A tryptophan flanked by lysines and arginines marks this site on translation initiation factor 1A from Haloarcula marismortui. Our 92-residue minibinder pairs its fourth strand with the target strand carrying that tryptophan, and lays its first helix alongside.

The target: MSDNDSRKNLRMPEEDEVFAVVMDMLGANRVKVRCMDGVERTARIPGKMQKRIWIREDDVVLVEPWDWQDEKADITWRYEKQDADQLREEGHIQE

The starting binder: QIREYRDGNNLWYSFELGPFDEDAPGIEEDIEELMEEMLELAEAGDIEAAFEAALRFRRRNPGSTSYLTANIVRDEDGEYNVNLITRRIRSR

In silico complex, binder last:
């Protein structure tokens, strides 16, 4: 029986954040993301968000769109596979 | 080979390691071990040794499913972070 780890502290978007899926790597610290608000964005991988992360195509992330360039964003969180799978099961991520 | 640049207030060290097999059995554990080693070496002040560990990892994981880029980031507080980025290799 799976335990309820996903209910304990699954990070949800803050007010300025949206769920997104990594679609392609653009080089350097830039990735193309498909956001659940319907916008494709170029997202920056900031240097300080998680201590050790491996970013791959199809990862589920949170992004914060830039205030004055809505087609750009910063990645603010990368979900582990188990958490990403739960988000998909719960309908937060449209494929 | 090691590219050094700033992005905001963070200092990035970046190295494109080239192709490897992202789908090899046990790769997720091996990647986690690599990142732990890279972080320890960076925190000890030895950025070159950290990337040498990444090169040894690539040699132990030959293949051509994906390109691997390794990054070590030093934030403005002096704390280190490691991120690995992989991109699937596609035919043209």
């Amino acid at each position: 029986m799976s335990d309820n780890d996903s209910r304990k502290n699954l990070r949800m978007p803050e007010e300025d954040e949206v769920f997104a899926v990594v679609m392609d790597m653009l080089g350097a610290n830039r990735v193309k993301v498909r956001c659940m608000d319907g916008v494709e964005r170029t997202a920056r991988i900031p240097g300080k968000m998680q201590k050790r992360i491996w970013i791959r195509e199809d990862d589920v992330v949170l992004v914060e769109p830039w205030d004055w360039q809505d087609e750009k964003a910063d990645i603010t969180w990368r979900y582990e596979k188990q958490d990403a799978d739960q988000l998909r099961e719960e309908g937060h991520i449209q494929e | 080979q090691i590219r050094e640049y700033r992005d905001g207030n963070n200092l990035w060290y970046s190295f494109e390691l080239g192709p490897f097999d992202e789908d090899a059995p046990g790769i997720e554990e091996d990647i986690e071990e690599l990142m732990e080693e890279m972080l320890e070496l960076a925190e000890a002040g030895d950025i070159e040794a950290a990337f040498e560990a990444a090169l040894r990892f690539r040699r132990r994981n030959p293949g051509s499913t994906s390109y691997l880029t390794a990054n070590i980031v030093r934030d403005e507080d002096g704390e280190y972070n490691v991120n690995l980025i992989t991109r699937r290799i596609r035919s043209r």

All structures and outcomes here are computed rather than measured, so real binding may differ.

## Round 1: Glu32

Would changing the binder's glutamate 32 to glutamine make it bind less well? Yes, less well, the prediction says. On the first helix, Glu32 forms a salt bridge with the target's Arg52, whereas glutamine only grazes that arginine. The two side chains are similar in size, so the missing charge is the likely cause. We keep the starting design.

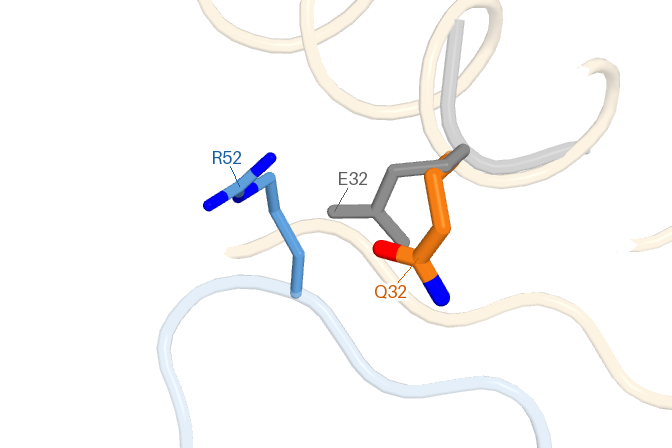
Glutamate 32 to glutamine beside the target's Arg52, with the old side chain gray, the new one orange and the target residue blue. Dashes in these pictures mark polar contacts in a single prediction; the description keeps to bonds found in a majority of the models.

## Round 2: Asn81

Would asparagine 81 to arginine disrupt binding? Yes, modelled binding suffers. This fourth-strand asparagine hydrogen-bonds to the backbone of the target's Gly47. Arginine bonds to the target's Met49 backbone instead and lies against its Lys48 and Lys51. Positive charge so near Lys51 is probably unwelcome, and Asn81 stays.

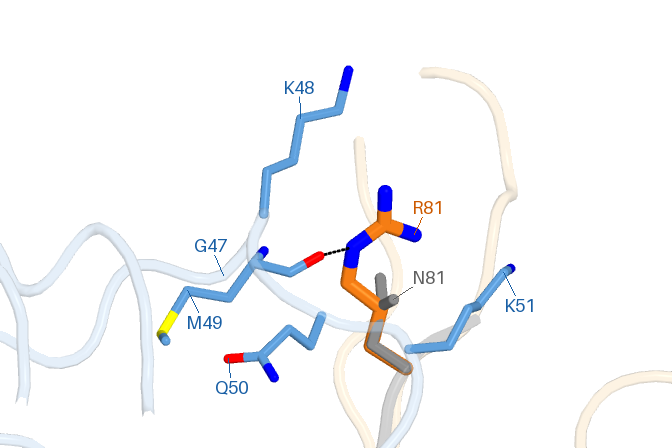
Asparagine 81 to arginine, with the target's loop from Gly47 to Lys51.

## Round 3: Ile85

Does isoleucine 85 to threonine help or hurt? Neither, by prediction. From the fourth strand, Ile85 touches the target's Met25 and Ile45. The smaller, more polar threonine holds on to Met25 alone, which suggests that reaching Ile45 from here is dispensable. The edit is not kept.

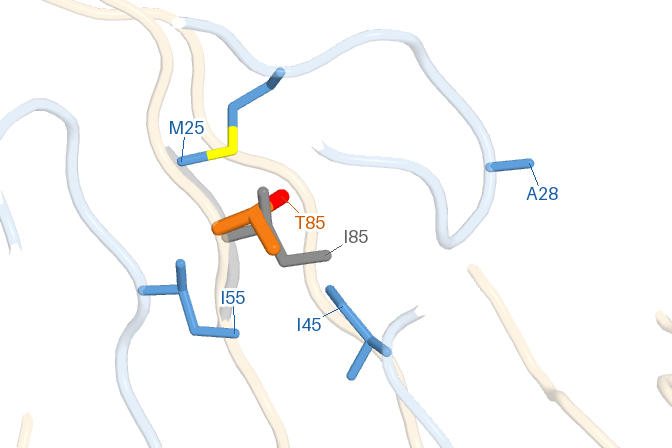
Isoleucine 85 to threonine among the target's Met25, Ala28, Ile45 and Ile55.

## Round 4: Thr86

Does the binder gain or lose affinity with threonine 86 to serine? It gains predicted affinity. Both residues, on the fourth strand, hydrogen-bond to the target's Trp54 and pair backbones with its Ile55. Serine lacks threonine's methyl group and no longer presses against the tryptophan, while the binder's Ile27 comes into contact with it. Perhaps the helix settles differently around the ring, though that is only an inference. This becomes the running best.

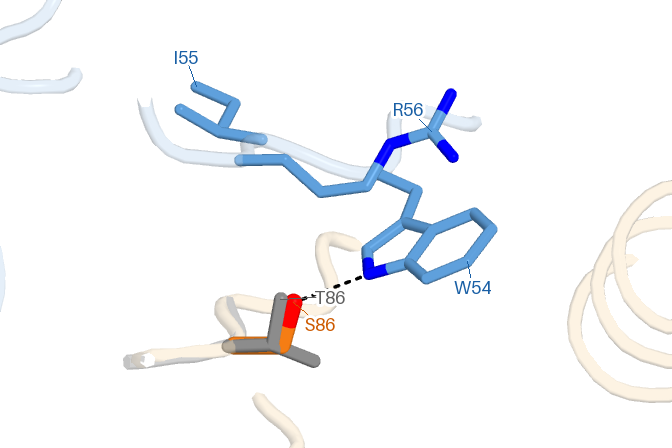
Threonine 86 to serine beside the target's Trp54, Ile55 and Arg56.

## Round 5: Leu84

Can you tell me if leucine 84 to methionine compromises binding? No, computed binding is intact. Methionine preserves the fourth strand's backbone hydrogen bonds to the target's Ile53 and Ile55, and rests against its Trp54 as leucine does. Either hydrophobic side chain seems to serve, and we stay with leucine.

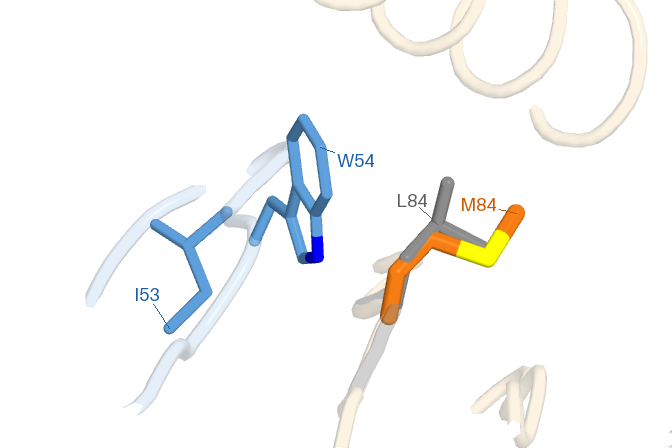
Leucine 84 to methionine, with the target's Ile53 and Trp54.

## Round 6: Glu43

If we changed glutamate 43 to tryptophan, would binding suffer? Yes, it is expected to. Glu43, on the first helix, only brushes the target's Lys51, and tryptophan finds no lasting partner. Along that helix, Glu36 loses its salt bridge to the target's Arg52, and Leu39 loses touch with the target's Lys51. The bulky ring may unsettle the helix's fit, and the edit is dropped.

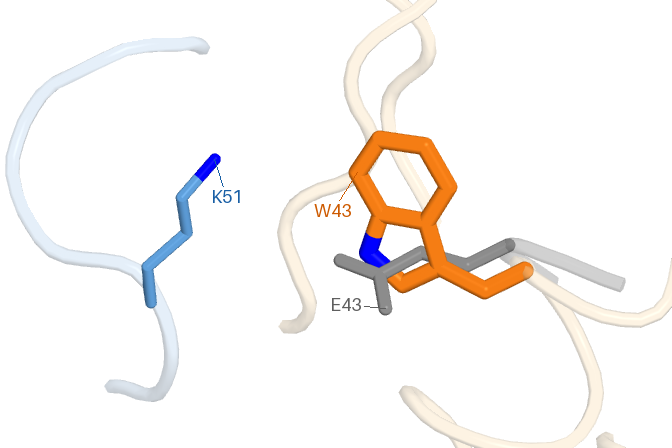
Glutamate 43 to tryptophan near the target's Lys51.

## Round 7: Ala54

Would the alanine 54 to valine variant bind less well than the running best? No, it is predicted to bind slightly better. This position lies on the binder's second helix, where neither residue keeps contact with the target. Elsewhere, the binder's Glu22 gains a salt bridge to the target's Arg56, but the binder's Arg88 also approaches that positive charge. The contacts do not clearly explain the small gain. We carry Val54 forward.

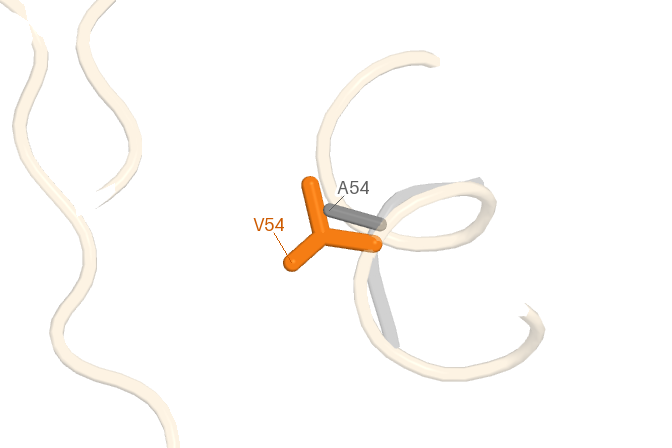
Alanine 54 to valine in the binder, with no target residue near enough to draw.

## Round 8: Asp75, Asn81 and Asn83

Would aspartate 75 to tyrosine, asparagine 81 to serine and asparagine 83 to serine together disrupt binding? Yes, predicted binding weakens. On the third strand, Tyr75 trades a salt bridge with the target's Lys48 for a hydrogen bond to its backbone. On the fourth, Ser81 loses the hydrogen bond to the target's Gly47, and Ser83 touches the target's Pro46 instead of Ile53. Any of these could matter, so we cannot assign blame. None is kept.

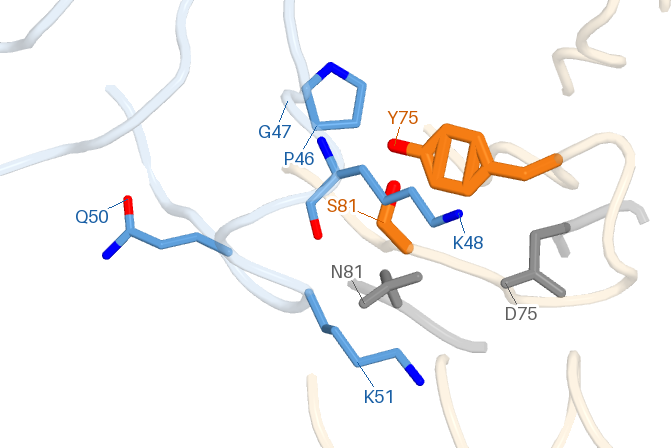
Asparagine 81 to serine and aspartate 75 to tyrosine, with the target's Pro46, Gly47, Lys48, Gln50 and Lys51.

## Round 9: Tyr80

Does tyrosine 80 to glutamine help or hurt? Neither, as modelled. This fourth-strand position holds the target's Lys51 through a backbone hydrogen bond, which glutamine also makes. The aromatic ring therefore appears unnecessary for that contact. The running best is unchanged.

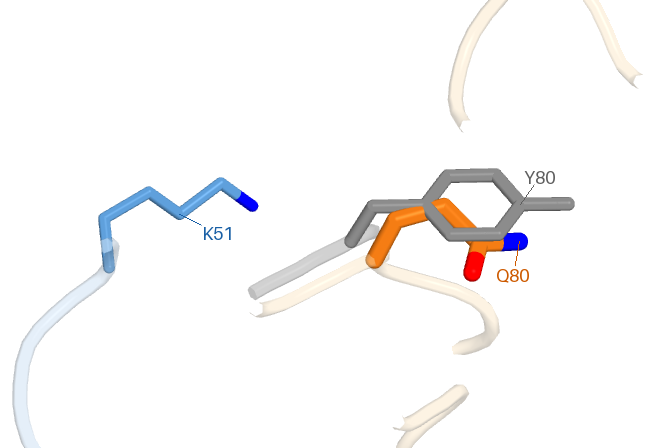
Tyrosine 80 to glutamine beside the target's Lys51.

## Round 10: Thr65

Can you tell me whether the threonine 65 to serine variant gains or loses affinity? Neither; computed affinity is about the same. Neither residue in this binder loop steadily engages the target. Salt bridges from the binder's Glu79 and Arg90 disappear without evident cost. We retain threonine.

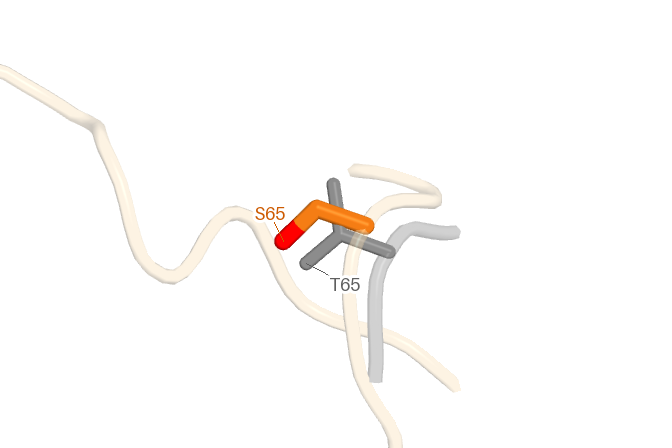
Threonine 65 to serine, with no target residue close enough to show.

## Round 11: Val82

Does valine 82 to aspartate compromise binding? Yes, predicted binding is compromised. Val82 ties the fourth strand to the target's Lys51 and Ile53 through backbone hydrogen bonds. Aspartate loses these, and the binder's Glu32 and Glu36 lose their salt bridges to the target's Arg52. An acid might look attractive near so much positive charge, but aspartate is a poor strand former and costly to bury, which plausibly breaks the pairing. Valine stays.

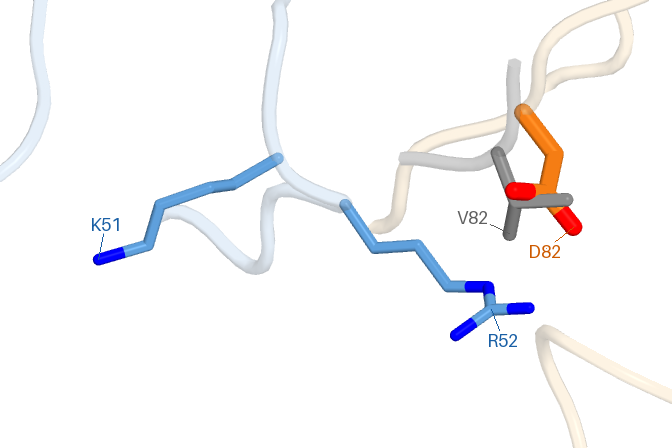
Valine 82 to aspartate, with the target's Lys51 and Arg52.

## Round 12: Tyr80 again

If we changed tyrosine 80 to glutamate, would binding suffer? Yes, in the prediction it would. The backbone hydrogen bond to the target's Lys51 survives, but the binder's Ile27 and Asp75 no longer rest against the target's Trp54 and Lys48, respectively. Since the similarly shaped glutamine is tolerated, we may suspect the charge, perhaps because the binder already has Asp77 and Glu79 close by. We keep tyrosine.

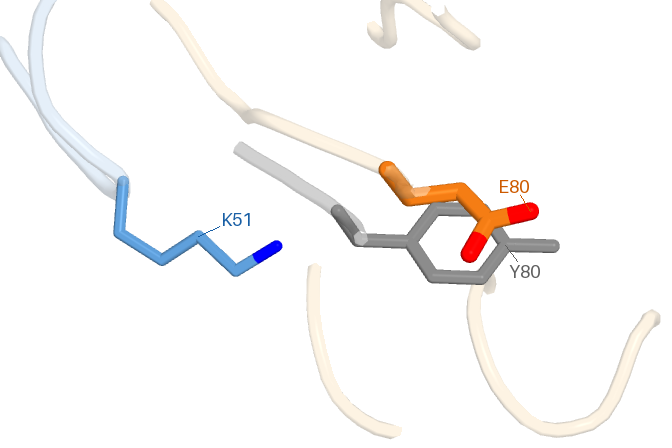
Tyrosine 80 to glutamate beside the target's Lys51.

## Round 13: Glu4, Asn9 and Asn83

Would a variant combining glutamate 4 to arginine, asparagine 9 to aspartate and asparagine 83 to isoleucine bind less well than the running best? No, it is expected to bind better. Position 4, on the first strand, and position 9, in a loop, have no stable target contact before or after. Asn83 touches only the target's Ile53, whereas isoleucine also reaches its Ile45 and Gly47. Fuller hydrophobic contact is a reasonable explanation, although no variant tests that edit alone. All three enter the running best.

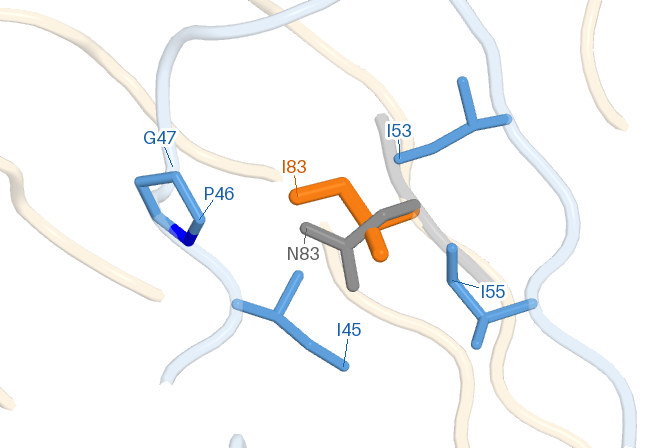
Asparagine 83 to isoleucine among the target's Ile45, Pro46, Gly47, Ile53 and Ile55.

## Round 14: Ser86

Would serine 86 to threonine, reversing our earlier edit, disrupt binding? No, modelled binding looks undisturbed. Threonine again leans on the target's Trp54 and keeps the hydrogen bonds to that residue and the neighbouring Ile55. Serine's earlier advantage thus seems to depend on the surrounding design, so we cannot simply blame the methyl group. Ser86 remains.

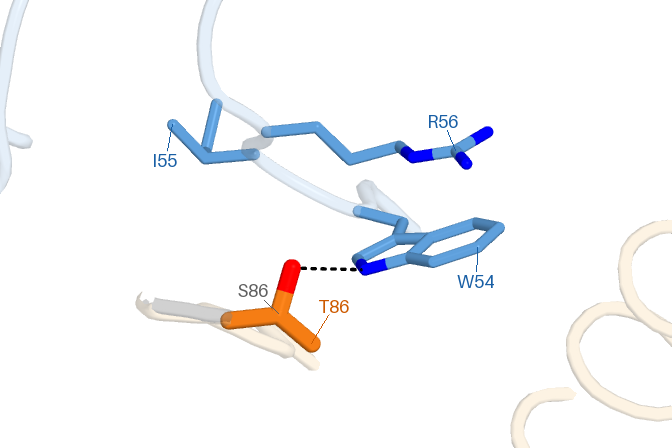
Serine 86 to threonine, with the target's Trp54, Ile55 and Arg56.

## What does this target want?

The overall best comes from round 13, and its predicted binding is far better than that of the start, with a confidently modelled interface. It carries Arg4, Asp9, Val54, Ile83 and Ser86.

Its sequence: QIRRYRDGDNLWYSFELGPFDEDAPGIEEDIEELMEEMLELAEAGDIEAAFEAVLRFRRRNPGSTSYLTANIVRDEDGEYNVILISRRIRSR

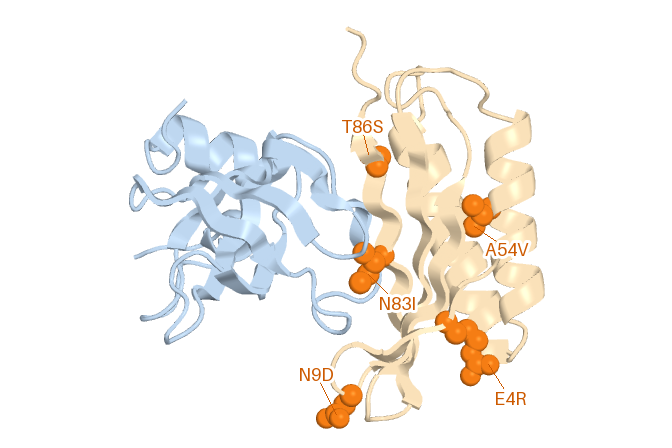
The final complex, with the target pale blue, the binder pale orange and side chains that differ from the start as orange spheres.

The predictions favor a binder strand whose positions 82, 84 and 86 pair backbones with the target's Lys51, Ile53 and Ile55. Valine suits 82, leucine or methionine suits 84, and a small hydroxyl side chain suits 86, beside the target's Trp54. Isoleucine at 83 covers the target's Ile45 and Ile53, though its benefit is seen only alongside other edits. Position 85 tolerates threonine, and 80 tolerates glutamine.

Around that strand, the favored design sets hydrophobic Ile27, Ile31 and Met35 against the target's Trp54, and offers acids, notably Glu32, to the target's basic side chains. Asparagine remains the choice at 81, bonding to the target's Gly47 backbone. The predictions argue against removing the charge at binder position 32, and against tryptophan at 43, arginine at 81, glutamate at 80 or aspartate at 82. Even at this positively charged site, an acid seems useful only where it can reach a partner and leave the strand pairing intact.